# Fitting a nanobody to a peptidase S24/S26 domain

How can a binder cover an oily patch while accommodating the charges and polar backbone beside it? That is the problem posed by this site on a peptidase S24/S26A/S26B/S26C domain-containing protein from Candidatus Curtissbacteria, where leucines and aromatic rings lie close to arginines.

Target sequence, possibly one domain of the protein: MRLLPFSRFIVHEHSMIPAYKPGDHVLTFNWSLPRVGDVVVFMQQGKSFIKRIEKVENGEVFISGDNKKESAKFSPIDQKDIIGKVIFRY

Starting nanobody (VHH): QLQLVESGGGLVQAGGSLRLSCTASGSADIMGWFRQGPGKEREFVASILVSVGITYYVDSVKGRFTISRDNAKNTLYLQMNSLKSEDTAVYYCAAKPFVDDDDADHWGKGTRVTVSS

Here is the predicted structure of the unmutated complex.
């Protein structure tokens, strides 16, 4: 359970290049509703992922990576699996 | 093994001020305060993202409470002004340590604040 409204993650994947590169630190605000264009961190199977929201429909959130060379199509995720919206990178 | 030790609680008259402190044994970038009033569930009060200085407050304390951090002393503060009887609670410090994918908060033992009429 995440009670604090912020989280920090280290980017390990290449799916959000050039905006986010492996080694980047990202900070999330965890108490916002998902909106198209947001970059979010979400959990699946004990792993965290960073992706951009393309569409939100009926509690399902459709996501993609910015890096088209490594972008795969992803199944929609449940809004409940989103940890937070990325608000800062450093 | 992040350890958090709160201090500064006490008895204060309504309208008064009190400053709580929380000293951390290790590094934490994300810290905050929670409180638990008599017969109530623990509730969020305020949080700070230390590295960038972003703060967030529950609506009921906005304009009255200020969260801050002294990085040299590894100490989190909560300045509480214009205190009301409804602010009576045990106040808990919370933090996330600097670890990848850690989603668990660490907690202090709390410090009691009593606001009298």
């Amino acid at each position: 359970m995440r009670l604090l409204p912020f989280s920090r993650f280290i980017v390990h994947e290449h799916s959000m290049i050039p905006a986010y590169k492996p080694g980047d630190h990202v900070l999330t605000f965890n108490w916002s509703l998902p909106r198209v264009g947001d970059v979010v961190v979400f959990m699946q199977q004990g792993k965290s992922f960073i992706k951009r929201i393309e569409k939100v429909e009926n509690g399902e959130v459709f996501i993609s990576g910015d890096n088209k060379k490594e972008s795969a199509k992803f199944s929609p995720i449940d809004q409940k699996d989103i940890i937070g919206k990325v608000i800062f990178r450093y | 093994q992040l350890q958090l030790v709160e201090s500064g609680g006490g008895l204060v008259q309504a309208g008064g001020s009190l400053r709580l402190s929380c000293t951390a044994s290790g590094s934490a970038d994300i810290m905050g305060w929670f409180r638990q009033g008599p017969g109530k569930e623990r509730e969020f009060v305020a949080s700070i993202l230390v590295s960038v200085g972003i703060t967030y407050y529950v609506d009921s304390v906005k304009g009255r409470f200020t969260i801050s951090r002294d990085n040299a002393k590894n100490t989190l503060y909560l300045q509480m002004n214009s205190l009301k009887s409804e602010d009576t609670a045990v106040y808990y410090c919370a933090a996330k340590p600097f670890v990848d994918d850690d989603d668990a908060d660490h907690w202090g033992k709390g410090t009691r604040v009593t606001v009298s009429s």

All structures and outcomes here are computed rather than measured, and come from assessing the interface of a predicted complex. Numbering is sequential along each chain and follows no antibody scheme. Substitutions are always in the binder, and each candidate is compared with the baseline, the best design so far.

## 1. L49->I, K96->E and D105->L

Binder L49 rests on target L27, and K96 on target L4. Binder D105 also touches that L4 and hydrogen-bonds to the target backbone at L3 and L4.

The candidate comes out ahead in the prediction and becomes the baseline. I49 reaches target F6 as well as L27, E96 forms a salt bridge with target R2, and L105 lies against target L3 and L4, though binder W107 loses target L3. Charge pairing and added nonpolar contact plausibly outweigh the lost hydrogen bonds, but this candidate cannot separate their contributions.

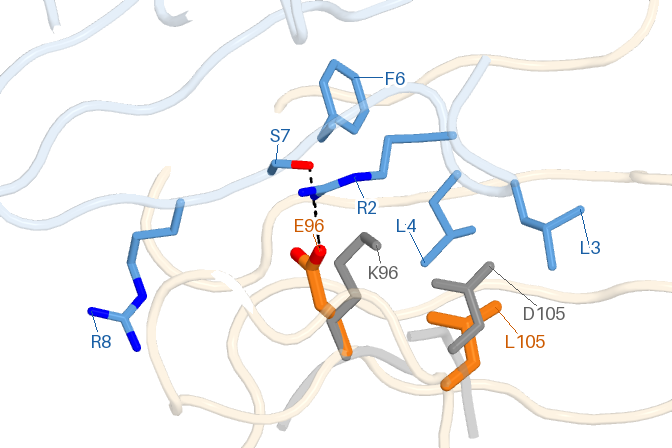
D105->L and K96->E near target R2, L3 and L4, with old side chains gray, new ones orange and target residues blue. Dashes in these pictures mark polar contacts in a single prediction; the discussion ignores those that don't recur across predictions.

## 2. V52->P and Y56->R

Binder V52 touches target L27 and F88, while Y56 nestles among target P5, F6, F29 and W31.

The predicted loss is large, and the baseline stands. The model finds no reliable placement for this binder. Arginine may be a poor replacement for a ring in an aromatic cluster, and proline may distort the binder's loop.

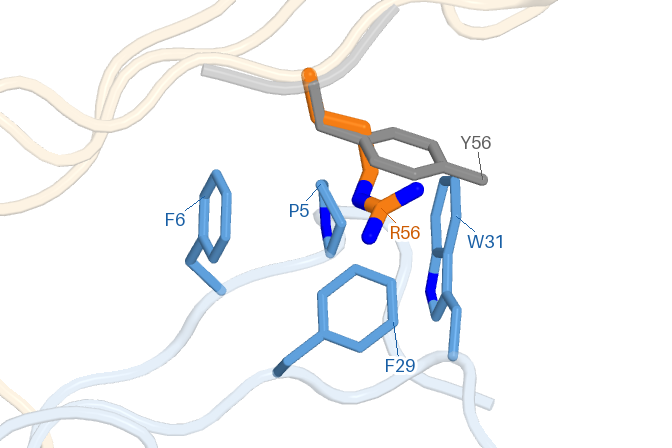
Y56->R, overlaid on the earlier pose, with target P5, F6, F29 and W31.

## 3. S47->Y

The binder's small S47 sits against target P5 and F6.

With tyrosine there, the design is far less likely to bind, by the model, and is dropped. No dependable complex emerges. Serine probably occupies a tight space where a ring cannot fit, however well it matches its neighbors chemically.

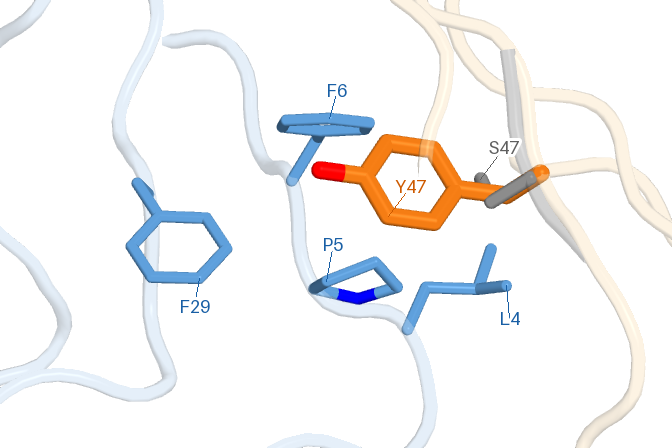
S47->Y, overlaid on the earlier pose, with target P5 and F6.

## 4. S51->I

Binder S51 only grazes target Y90.

Isoleucine is expected to help, and it joins the baseline. I51 now packs against that tyrosine, suggesting that a larger nonpolar side chain makes use of ring surface that serine leaves uncovered.

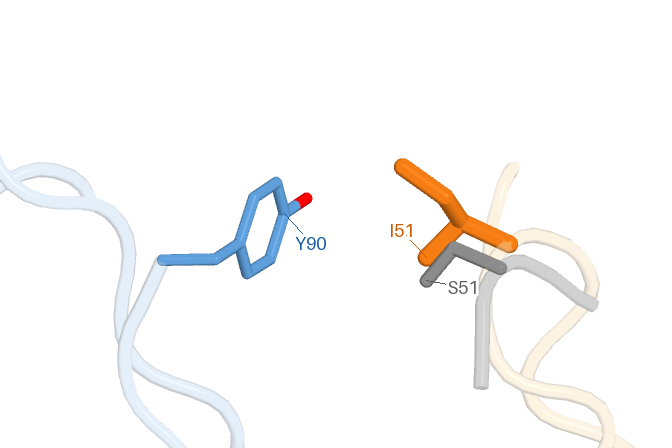
S51->I beside target Y90.

## 5. S47->L, Y56->K and D101->E

Binder S47 and Y56 share target P5 and F6, and Y56 also meets target F29 and W31. Binder D101 has no consistent partner.

This is a much poorer predicted binder, so nothing is kept. Its position on the target is uncertain. Crowding at 47 or loss of the ring at 56 would fit the earlier results, while the effect of E101 is unknown.

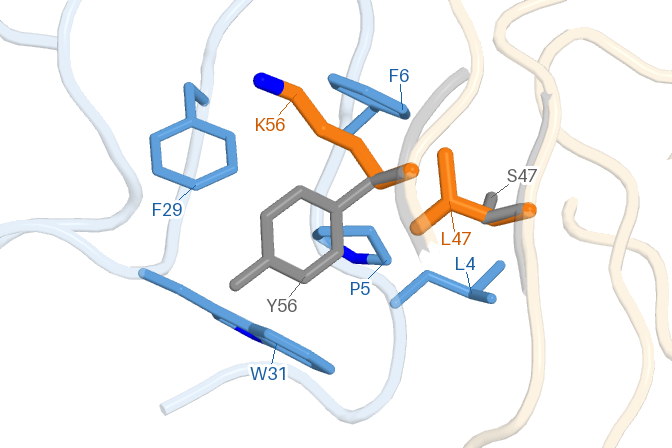
Y56->K and S47->L, overlaid on the earlier pose, with target P5, F6, F29 and W31.

## 6. D29->V and V52->I

Binder D29 makes a salt bridge with target R8, and V52 currently touches target F88.

The pair brings a predicted gain and is carried forward. V29 lies along target R8, and I52 spans target L27 and F88. Nearby, binder I30 trades target L4 for R8, binder F44 gains target L4, and binder E96 gains target S7. The salt bridge appears dispensable in this combination, perhaps because arginine also offers a hydrocarbon stem to pack against.

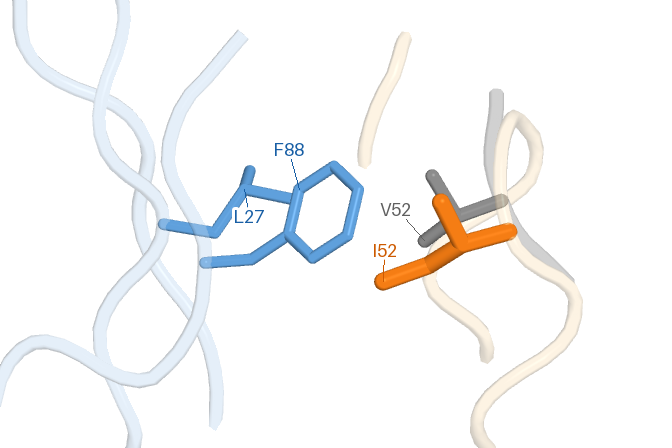
V52->I beside target L27 and F88.

## 7. I49->L

Binder I49 contacts target F6 and L27, and this substitution restores the starting leucine.

The reversal comes out behind in the prediction, so I49 stays. Leucine touches the same partners, and binder I30 regains target L4, so the contacts do not explain the loss. Isoleucine's branching near the backbone may simply fit better.

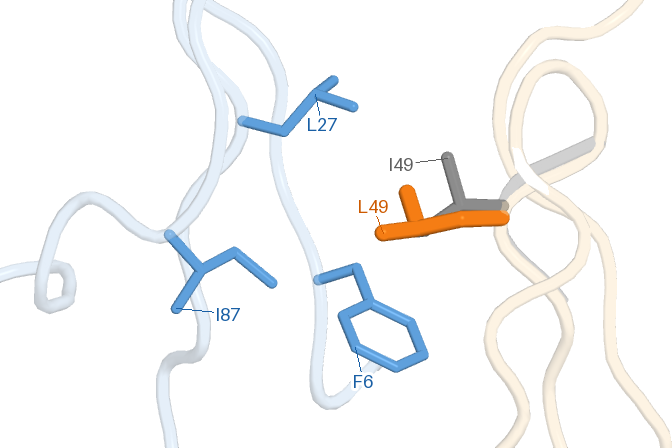
I49->L with target F6, L27 and I87.

## 8. I54->R and A104->Y

Binder I54 leans on target F6, while A104 makes no lasting contact.

Together the substitutions are expected to hurt badly, and neither is retained. The model cannot settle on a bound arrangement. A charge beside target F6 may be unfavorable, although the added bulk at 104 could also be responsible.

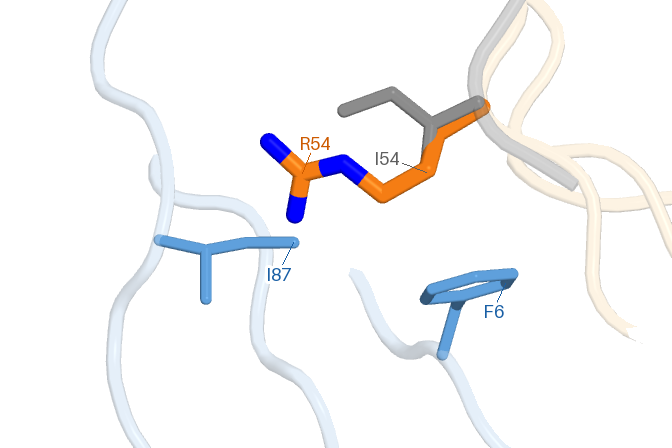
I54->R, overlaid on the earlier pose, with target F6 and I87.

## 9. I48->Y and D102->M

Binder I48 just brushes target F6, and D102 is similarly marginal at target R2.

The prediction puts this candidate far behind the baseline, which is unchanged. M102 packs against target R2, but Y48 has no regular partner. Binder I30 loses target R8, and binder E96 loses its packing and hydrogen bond with target S7. These indirect losses suggest that the substitutions disturb how the binder sits.

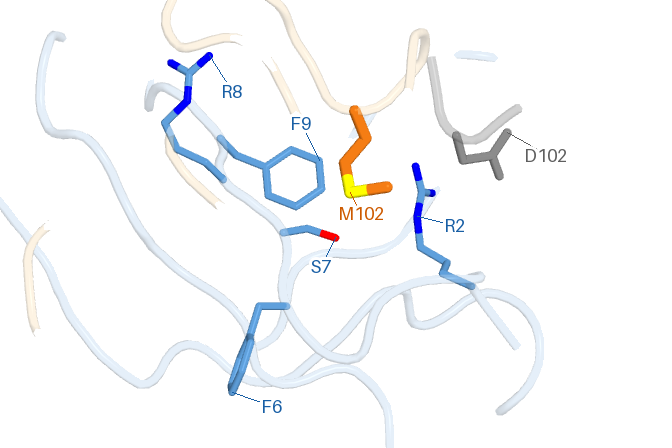
D102->M near target R2, S7 and R8, with the old binder overlaid on the new pose.

## 10. I30->V

Binder I30 lies across target F6, S7 and R8. Valine is one carbon smaller.

The result is a large predicted loss, and I30 remains. With no trustworthy complex to inspect, the reason is tentative: that carbon may complete a close fit against the target strand.

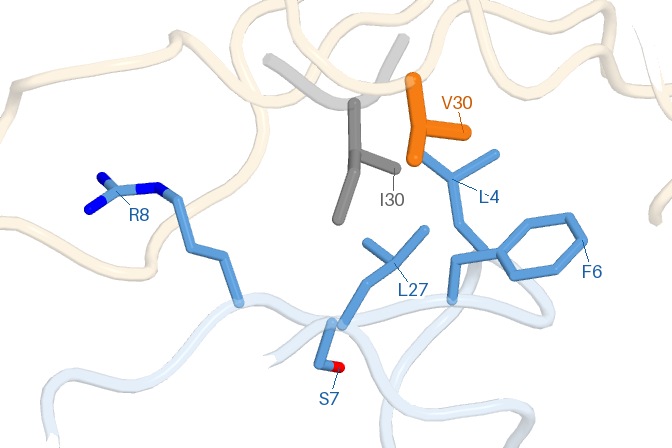
I30->V with target F6, S7 and R8.

## 11. I51->V and E96->H

Binder I51 covers target Y90. Binder E96 pairs with target R2, touches and hydrogen-bonds to target S7, and bonds to the backbone of target R8.

By the model, this candidate is much less likely to bind, and it is set aside. V51 meets target F88 instead of Y90, H96 scarcely reaches target R8, and binder I30 and F98 both lose that arginine. Losing glutamate's polar network is a likely cause, though the shorter residue at 51 may contribute.

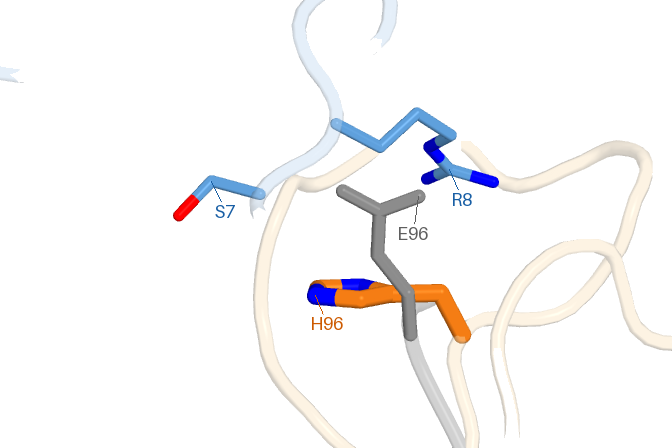
E96->H near target S7 and R8, with the old binder overlaid on the new pose.

## 12. I49->L and I51->S

Both positions return to their starting residues. In the baseline, I49 touches target F6 and L27, and I51 touches target Y90.

A steep predicted loss leaves both isoleucines in place. L49 retains only target L27, and S51 hydrogen-bonds to target Y90. Binder S47 loses target F6, binder I52 loses target L27, and binder I30 moves from target R8 to L4. The new hydrogen bond apparently cannot replace the nonpolar packing, consistent with candidates 4 and 7.

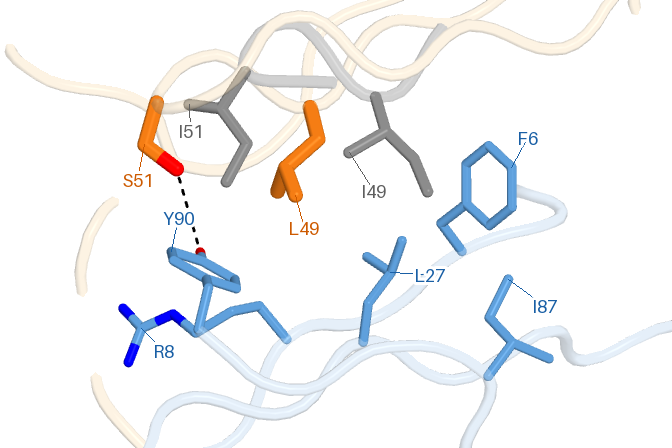
I49->L and I51->S with target F6, L27 and Y90.

## 13. D101->P and D102->P

Both binder aspartates make only glancing contact with target R2.

The double proline is a better predicted binder and takes over as the baseline. P101 packs against target F9 and M43, and P102 against F9. Binder V99 gains a backbone hydrogen bond to target R8, while binder D100 touches target I10 and bonds to its backbone. Proline restricts backbone motion, so the pair may hold this loop alongside the target strand while adding nonpolar surface.

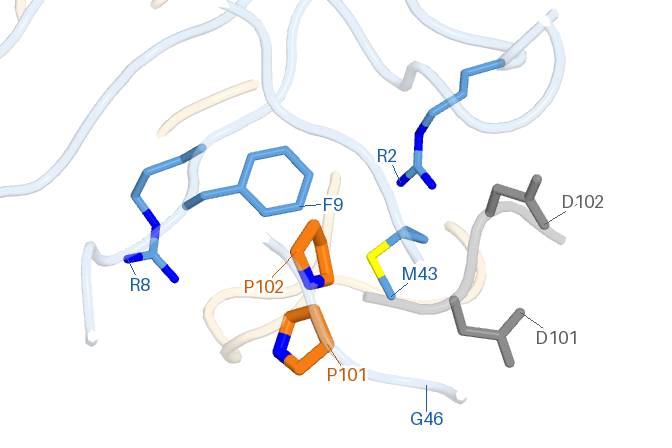
D101->P and D102->P near target R2, F9 and M43, with the old binder overlaid on the new pose.

## 14. S47->F and I51->M

Binder S47 is still tucked against target P5 and F6, and I51 against target Y90.

This pair falls far behind in the prediction and is discarded. No convincing bound structure results. Another bulky residue at 47 again points to crowding, leaving methionine's own effect unresolved.

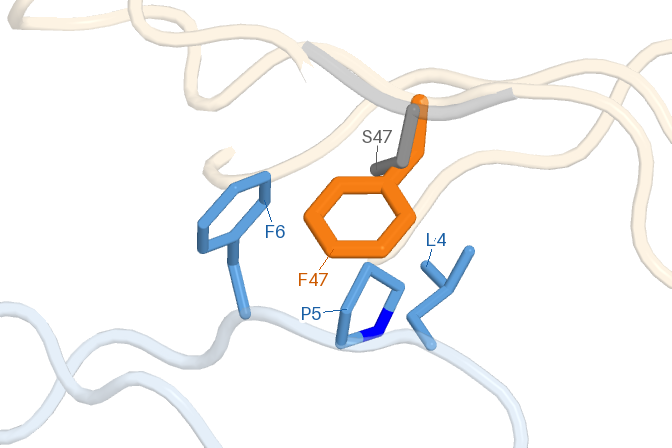
S47->F, overlaid on the earlier pose, with target L4, P5 and F6.

## 15. I30->Y and I49->V

Binder I30 now touches target F6 and S7, while I49 touches target F6 and L27.

The model makes this a far poorer predicted binder, and the baseline holds. Y30 bonds to the backbone of target F6, and both new residues contact target F6 and L27, but the binder shifts. Its E96 and P102 gain target R8 and its F98 gains target Y90, while its F34, F44 and S47 lose target L3, L4 and P5, respectively. Making room for tyrosine may pull the binder off that hydrophobic stretch.

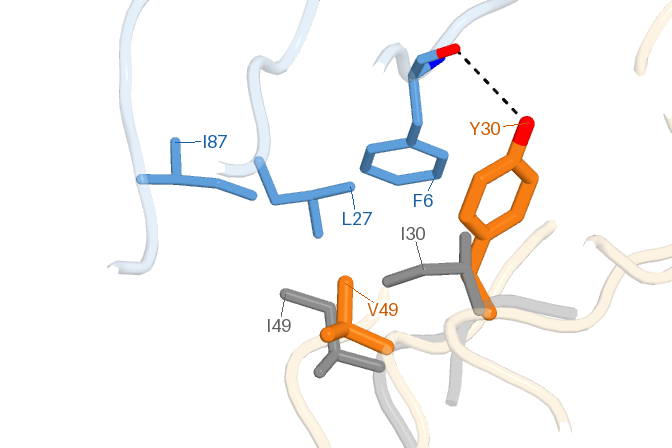
I30->Y and I49->V near target F6 and L27, with the old binder overlaid on the new pose.

## 16. I49->V, I54->R and V99->S

Binder I49 meets target F6 and L27, I54 meets target F6, and V99 makes a backbone hydrogen bond to target R8.

The combination is expected to hurt considerably and is not adopted. The new residues keep those contacts, but binder E96 loses target S7, and binder D100 loses its bond to the backbone of target I10. As in candidate 8, arginine at 54 may suit its nonpolar surroundings poorly, but it is never tested alone.

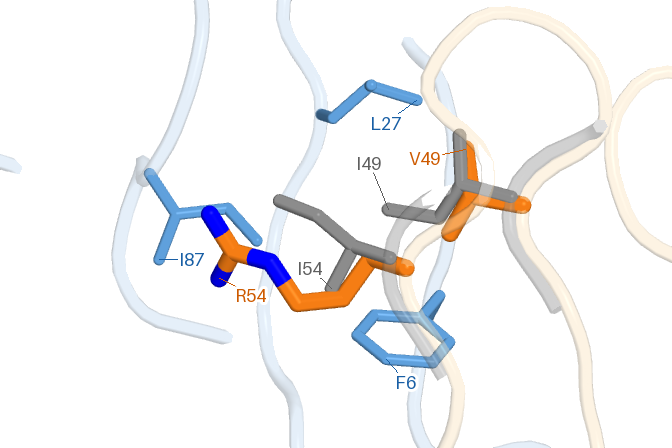
I49->V and I54->R with target F6, L27 and I87.

## What this target wants

The best design is candidate 13, a far better predicted binder than the start, with a confidently modelled interface. It carries D29->V, L49->I, S51->I, V52->I, K96->E, D101->P, D102->P and D105->L.

Final sequence: QLQLVESGGGLVQAGGSLRLSCTASGSAVIMGWFRQGPGKEREFVASIIVIIGITYYVDSVKGRFTISRDNAKNTLYLQMNSLKSEDTAVYYCAAEPFVDPPDALHWGKGTRVTVSS

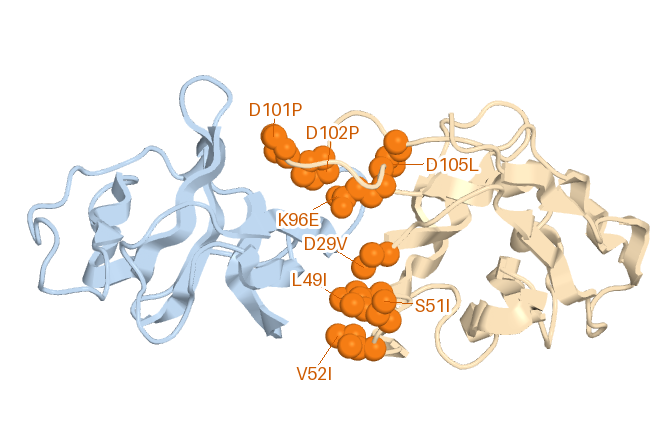
The final complex, with the target pale blue, the binder pale orange and side chains that differ from the start as orange spheres.

The predictions favor closely fitted nonpolar side chains around target F6, supplied by binder I30, I49, I54 and the ring of Y56, with a small serine at 47. Binder F34, F44 and L105 cover the target stretch from L3 to P5. Isoleucines at binder 51 and 52 extend the packing to target Y90, L27 and F88. Single substitutions support I30, S47, I49 and I51 most directly.

Along the target strand from S7 to I10, the favored design makes hydrogen bonds through binder E96, V99 and D100. Its V29 and F98 rest on target R8, and its prolines at 101 and 102 cover target F9.

The predictions argue against bulk at binder 47, either shortening or enlarging I30, and leucine at 49 or serine at 51. Less directly, they disfavor positive charge at binder 54 or 56 and the loss of glutamate at 96.